The starting design is a 94-residue helical minibinder, modeled against a protein with a ribosomal eL8/eL30/eS12/Gadd45 domain from unclassified Candidatus Altiarchaeales.

Target sequence: MKKLTKNLDIMLKTGEALMGSNSVMKRLLTGKAKLVLFTENCPDDIKERVVYYSRLAKTPCHEIKASSLELGSMCKTQYPVSVMAIINQGDSEITELFK

Starting design: GDKEAEELIKIARKVAEKQGKKYVLKQLDHPLVKHYVKLNLEFALEVIKEKGATTSQDLIDEAEKKNKLDEDDEGFQFIVVVLQAIAQELLGEQ

Predicted complex (target, then binder):
């Protein structure tokens, strides 16, 4: 959790991410992502779709031990985040947390 | 403060129930929801002051633009419910 929060902060300041299941799935169909994360309370139907599209895009996809409200807070968003994609990790080591 | 956030959460639950947004209803029960309501209240006050917002749609449009949200993303549904609740309280909407 502490390592994830630190790396998300660095990634958001120096890199690029997408928030939201539909935004992430659209990206997976038309472009590249480095990593997809989803929360433990992500609805099952969304989770299944995100995993499927990540597999098709050959993009690593991982569940994190956090709720959508916790992830949104870590990312300092105005809304809870159930799914996010790392597009560019910047100076973070976020992709190394999920090998 | 916290009292204003708690009142807004009560209004937001009614909005979410009326619209059938079950996922947002679950989110409104989480301990961290006050954090988001306070952030959205600060946002709404700024939009009213700086942009002259008069409706919930004005607030939602600005939030969608700021966050580059897709209307089908679950975060958008949360913002709609919370900003509609804020508009009821601050703008007398509905």
């Amino acid at each position: 959790m502490k390592k994830l929060t630190k790396n998300l902060d660095i990634m958001l300041k120096t890199g690029e991410a997408l928030m939201g299941s539909n935004s992430v799935m659209k990206r997976l169909l038309t472009g590249k992502a480095k990593l997809v994360l989803f929360t433990e309370n992500c609805p099952d139907d969304i989770k299944e779709r995100v995993v499927y599209y990540s597999r098709l895009a050959k993009t690593p996809c991982h569940e994190i031990k956090a709720s959508s409200l916790e992830l949104g807070s870590m990312c300092k968003t105005q809304y809870p985040v159930s799914v996010m994609a790392i597009i560019n990790q910047g100076d973070s080591e976020i992709t190394e947390l999920f090998k | 403060g916290d009292k204003e956030a708690e009142e807004l959460i009560k209004i937001a639950r009614k909005v979410a129930e009326k619209q059938g947004k079950k996922y947002v209803l679950k989110q409104l029960d989480h301990p961290l929801v006050k954090h988001y309501v306070k952030l959205n209240l600060e946002f709404a006050l700024e939009v009213i002051k700086e942009k002259g917002a008069t409706t919930s749609q004005d607030l939602i449009d600005e939030a969608e633009k700021k966050n580059k949200l897709d209307e089908d993303d679950e975060g958008f549904q949360f913002i709609v419910v919370v900003l509609q609740a804020i508009a009821q309280e601050l703008l007398g909407e509905q």

The binder's second and third helices lie against the target's L69 and its loop from Q78 to P80. An acidic binder loop, including D70, D73 and E74, meets the target helix that carries S21, N22, S23 and K26. All structures and binding effects here are computed estimates, with no experiment behind them.

## Step 1: positions 30 and 43

What happens with H to S at position 30 and F to K at position 43? Predicted affinity holds about steady, and the starting design remains the running best. The small S30 only grazes the target's L69, where histidine rested against it. K43 still lies on the target's Q78, so lysine's long chain may stand in for the ring.

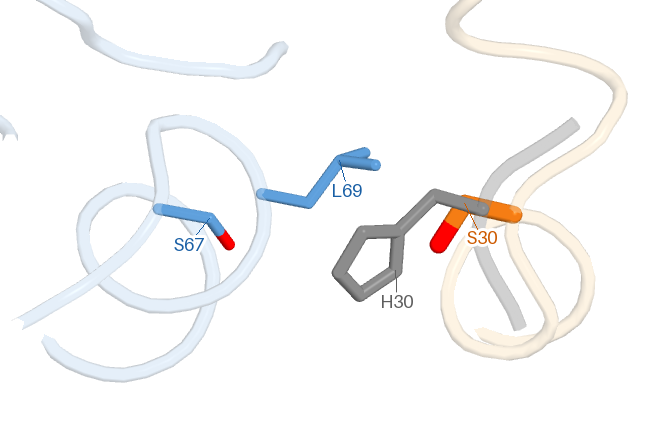
H to S at position 30 near the target's S67 and L69, with the old side chain gray, the new one orange and target residues blue. Dashes in these pictures mark polar contacts in a single prediction; the description keeps to bonds found in a majority of the models.

## Step 2: positions 23 and 39

How about Y to N at position 23 with L to N at position 39? The design ranks worse. Y23 sat against the target's P43 and hydrogen-bonded to S82, while the shorter N23 has no lasting contact. N39 gains a hydrogen bond to the target's T77 backbone, apparently too little to compensate, though either replacement could contribute to the drop.

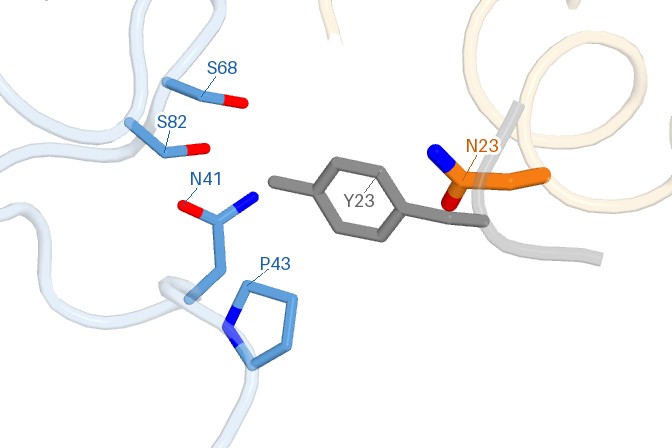
Y to N at position 23, with the target's N41, P43, S68 and S82.

## Step 3: position 36

What does Y to H at position 36 do? Predicted affinity falls. On the third helix, Y36 hydrogen-bonds to the target's backbone at L69 and S73 and nestles among L69, G72, Q78, Y79 and P80. Histidine keeps some of that packing but loses the backbone bonds, G72 and P80, probably for lack of reach.

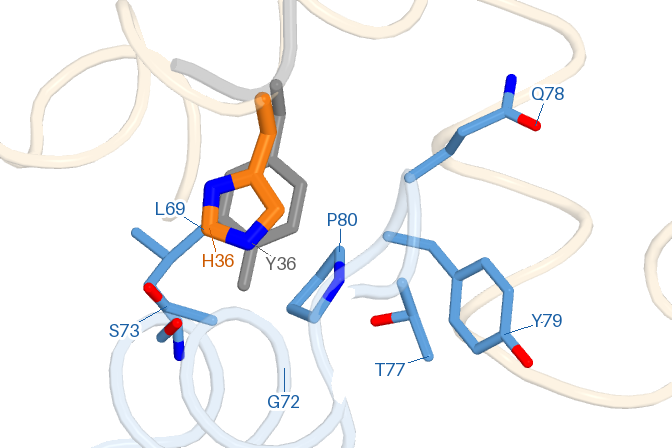
Y to H at position 36, with target residues including L69, S73 and P80.

## Step 4: positions 32 and 69

What follows from L to V at position 32 and L to W at position 69? Predicted affinity decreases sharply. The binder's L32 lay against the target's L69 and E70, whereas valine only brushes L69 and S73. The binder's own L69 touched the target's Y79, a contact the bulky tryptophan fails to keep. Either loss could matter.

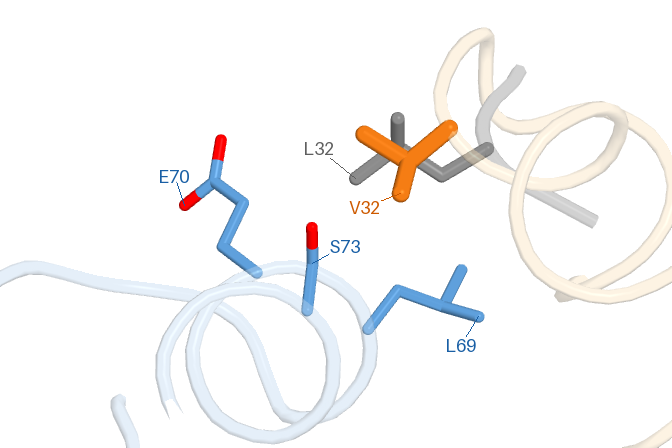
L to V at position 32, with the target's L69, E70 and S73.

## Step 5: positions 23 and 71

And Y to F at position 23 with E to P at position 71? Predicted affinity rises, and this becomes the running best. F23 keeps a ring against the target's P43 without the hydrogen bond to S82, suggesting that the hydroxyl is dispensable. Position 71 has no stable target contact before or after, though proline may stiffen its loop. The binder's Q27 also gains a hydrogen bond to the target's S68. The credit cannot be divided between the replacements.

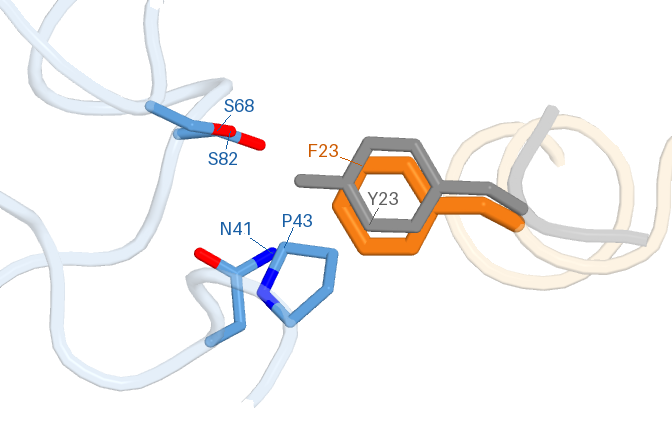
Y to F at position 23, with the target's N41, P43, S68 and S82.

## Step 6: positions 27 and 74

Where do Q to A at position 27 and E to Y at position 74 lead? To a design that ranks worse. Alanine gives up Q27's bond to the target's S68 and most of its packing on L69 and P80. Y74 trades hydrogen bonds with the target's S21 for contact with P43 and I46. The new packing seems a poor exchange for those combined losses.

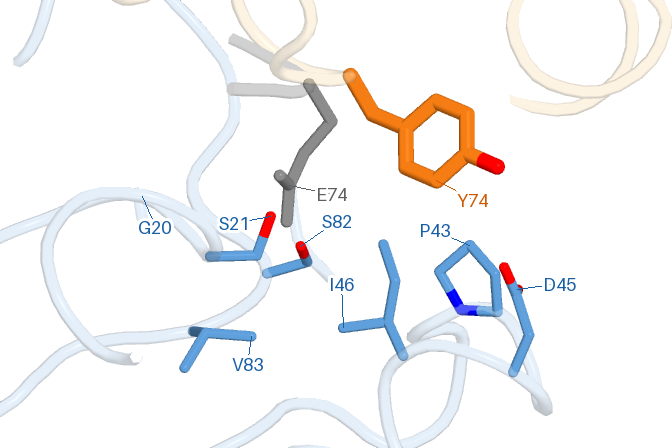
E to Y at position 74, with target residues including S21, P43 and I46.

## Step 7: positions 32 and 69

What about L to K at position 32 and L to Y at position 69? The pair is predicted to be very damaging. K32 still touches the target's L69 and E70, but brings a charge beside a hydrophobic side chain. Y69 contacts the target's M19 instead of Y79, and the neighboring binder D70 loses its bonds to N22 and K26. As in step 4, a ring at 69 may disturb the loop, but position 32 changes both times too.

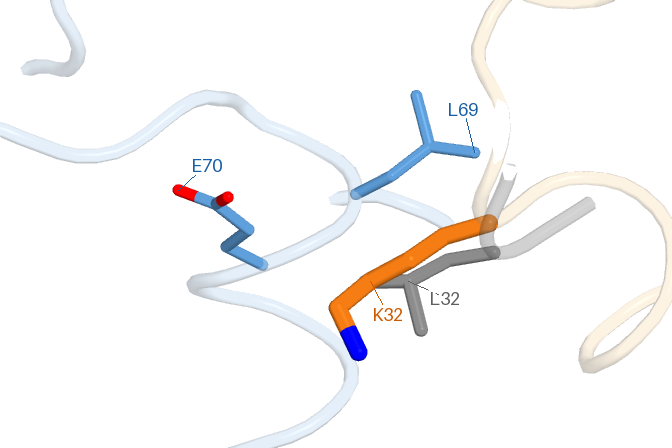
L to K at position 32, with the target's L69 and E70.

## Step 8: position 66

Does K to M at position 66 make a difference? It is predicted to be tolerated, leaving the running best in place. Both side chains merely skim the target's Q78 from the fourth helix, so the charge here seems to matter little.

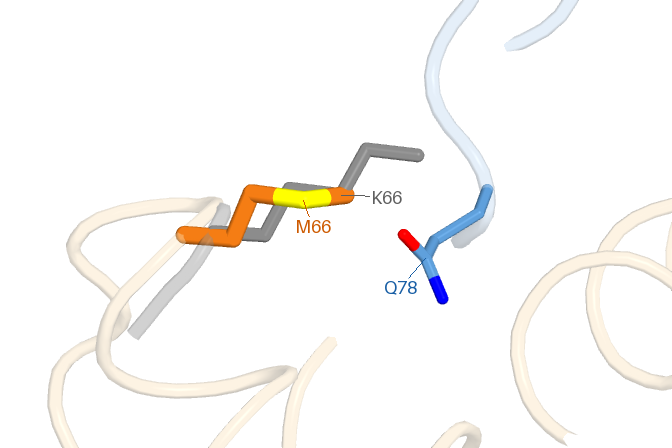
K to M at position 66, with the target's Q78.

## Step 9: positions 36 and 70

How does the binder fare with Y to S at position 36 and D to Y at position 70? Predicted affinity decreases. Serine leaves the Y36 site largely empty, just brushing the target's L69 and Q78. Y70 lies against the target's N22, S23 and K26, but forfeits aspartate's hydrogen bond to N22 and salt bridge with K26. Both losses plausibly contribute.

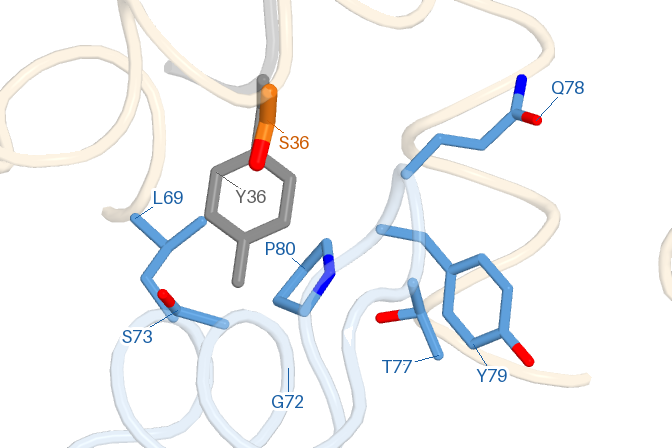
Y to S at position 36, with target residues including L69, Q78 and Y79.

## Step 10: position 32

What comes of L to I at position 32? It ranks worse. Isoleucine keeps the target's L69 but loses E70. The two side chains are equally large and similarly hydrophobic, so shape is the likely issue: isoleucine branches closer to the backbone and is less at home in a helix.

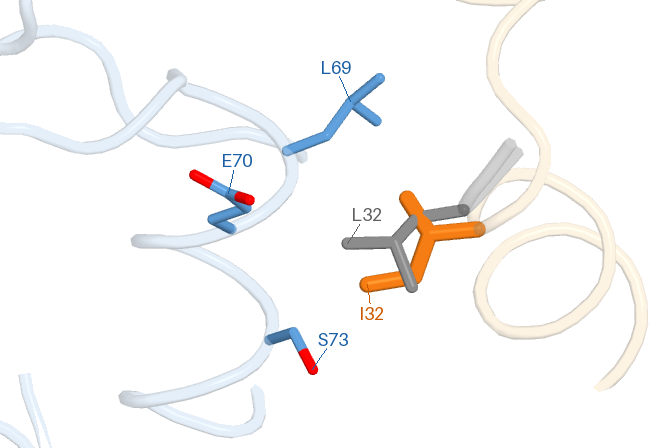
L to I at position 32, with the target's L69, E70 and S73.

## Step 11: position 89

What is the effect of E to K at position 89? Predicted affinity barely moves, and the replacement is not kept. Neither residue engages the target from this spot on the fifth helix, which probably explains why the charge reversal is tolerated.

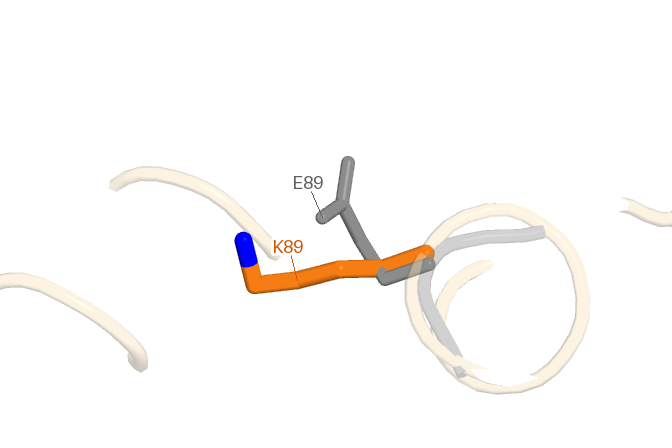
E to K at position 89, with no target residue close enough to draw.

## Step 12: position 73

How does D to T at position 73 turn out? Predicted affinity falls. The binder's D73 hydrogen-bonded to the target's backbone at S21, N22 and S23, while threonine only touches G20. The first turn of a helix exposes backbone NH groups, and a carboxylate is likely the better partner for them.

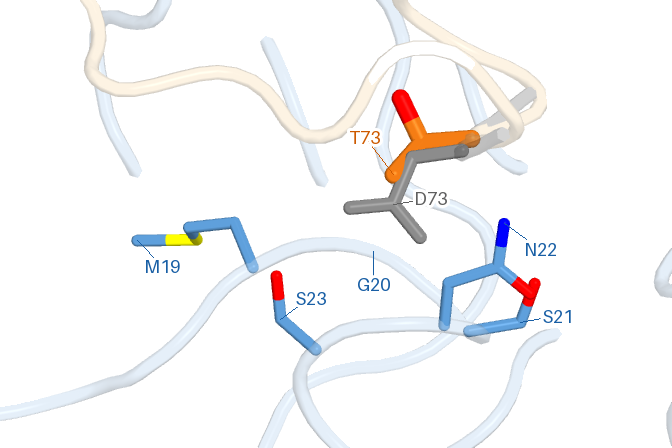
D to T at position 73, with the target's M19 through S23.

## Step 13: position 70

And D to K at position 70? This replacement is predicted to be damaging. The salt bridge with the target's K26 gives way to neighboring positive charges, and position 70 loses its hydrogen bond to N22. The binder's D72 picks up a bond to N22, but that apparently cannot replace an acid facing K26.

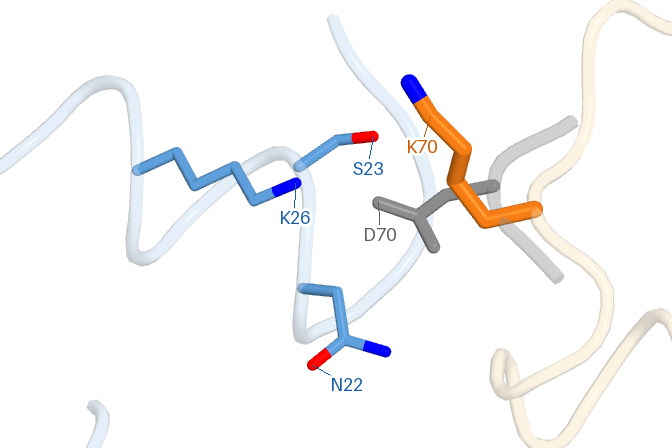
D to K at position 70, with the target's N22, S23 and K26.

## Step 14: positions 35 and 75

What do H to M at position 35 and G to A at position 75 bring? The design ranks about level, and the running best stands. M35 settles against the target's S73 and A75 against Y79, both firmer contacts than before. The binder's E74 loses its bond to the target's S21 backbone, which may cancel those gains.

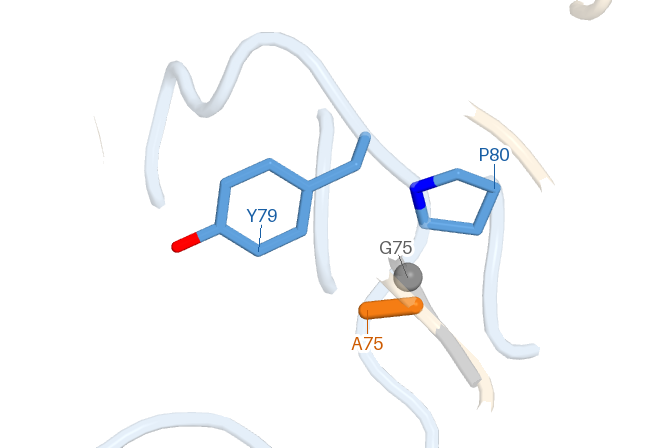
G to A at position 75, with the target's Y79 and P80.

## Step 15: position 64

What happens with E to F at position 64? Predicted affinity increases, giving a new running best. Neither side chain on the fourth helix makes lasting contact with the target, so direct contacts do not explain the result. The effect may be indirect: the binder's F76 now meets the target's G20, H30 meets E70 and N67 rests against Q78, while some other packing is lost.

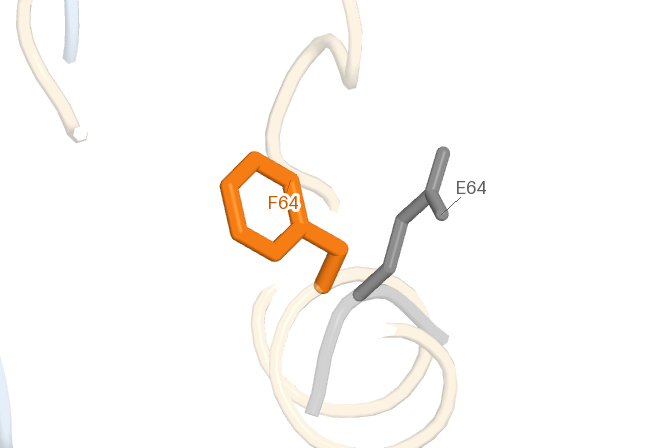
E to F at position 64, with no target residue close enough to draw.

## Step 16: positions 30 and 36

How about H to D at position 30 with Y to K at position 36? The design ranks far worse. D30 keeps histidine's hydrogen bond to the target's S67 and its contact with L69, but loses E70. K36 bonds to the target's T77 backbone, giving up tyrosine's bonds to L69 and S73 and its packing with G72, Y79 and P80.

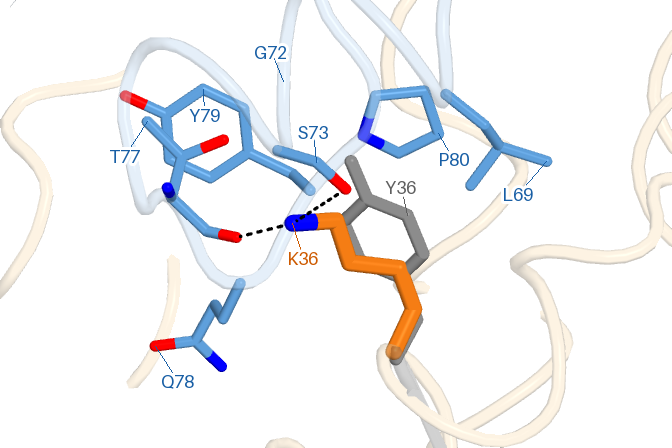
Y to K at position 36, with target residues including L69, T77 and Y79.

## Step 17: position 36

What does Y to K at position 36 do alone? Predicted affinity drops steeply, so this replacement is enough for a loss like that in step 16. Lysine again reaches the target's T77 backbone while missing G72, Y79 and P80. A flexible, charged chain seems a poor substitute for a broad ring tipped with a hydroxyl.

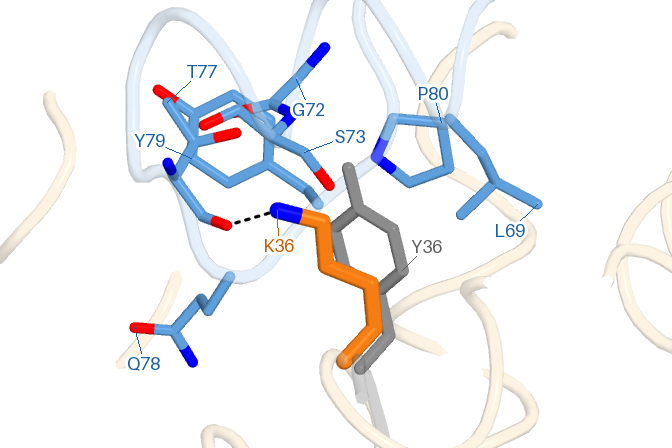
Y to K at position 36, with target residues including G72, T77 and P80.

## Step 18: positions 36 and 67

What if Y to K at position 36 comes with N to F at position 67? The design ranks worse than the running best, though less severely than with K36 alone. F67 loses asparagine's hydrogen bond to the target's Q78 but still lies against Q78 and Y79, and K36 bonds to the target's S73 as well as T77. Phenylalanine may soften the loss, but it is never tried alongside Y36.

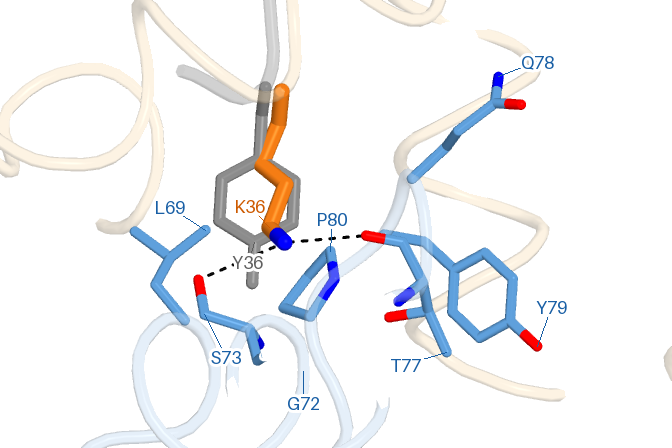
Y to K at position 36, with target residues including S73, T77 and Q78.

## The final design

The best design overall comes from step 15, carrying Y to F at position 23, E to P at position 71 and E to F at position 64. It ranks far better than the start, and its interface is predicted with confidence.

Final design: GDKEAEELIKIARKVAEKQGKKFVLKQLDHPLVKHYVKLNLEFALEVIKEKGATTSQDLIDEAFKKNKLDPDDEGFQFIVVVLQAIAQELLGEQ

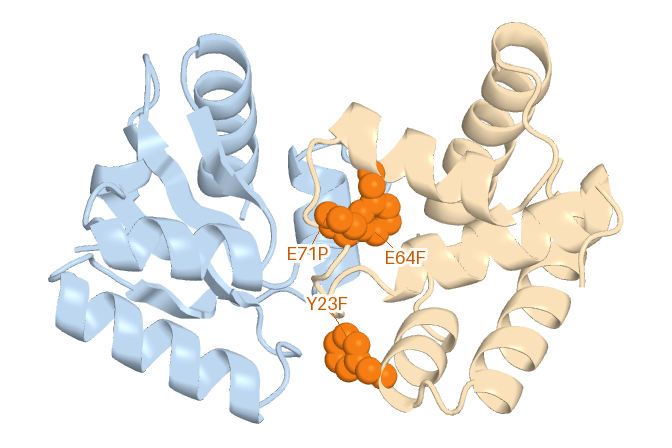
The final complex, with the target pale blue, the binder pale orange and side chains that differ from the start as orange spheres.

## What this target wants

The predictions favor tyrosine at binder position 36, filling the site between the target's L69 and P80 and bonding to its backbone. Histidine and lysine rank worse there, as does the design containing serine. They also favor leucine at 32 against the target's L69 and E70, aspartate at 70 facing K26, and aspartate at 73 capping the helix that begins at S21.

Paired replacements give more tentative support to a ring at binder position 23 against the target's P43, and to keeping the binder's Q27, L69 and E74. Away from the target, F64 is predicted to be advantageous and P71 accompanies a gain, while positions 66 and 89 tolerate the changes tried. The models argue against shrinking Y36, putting a positive charge beside the target's K26, or trading the acidic loop's hydrogen bonds for bulk.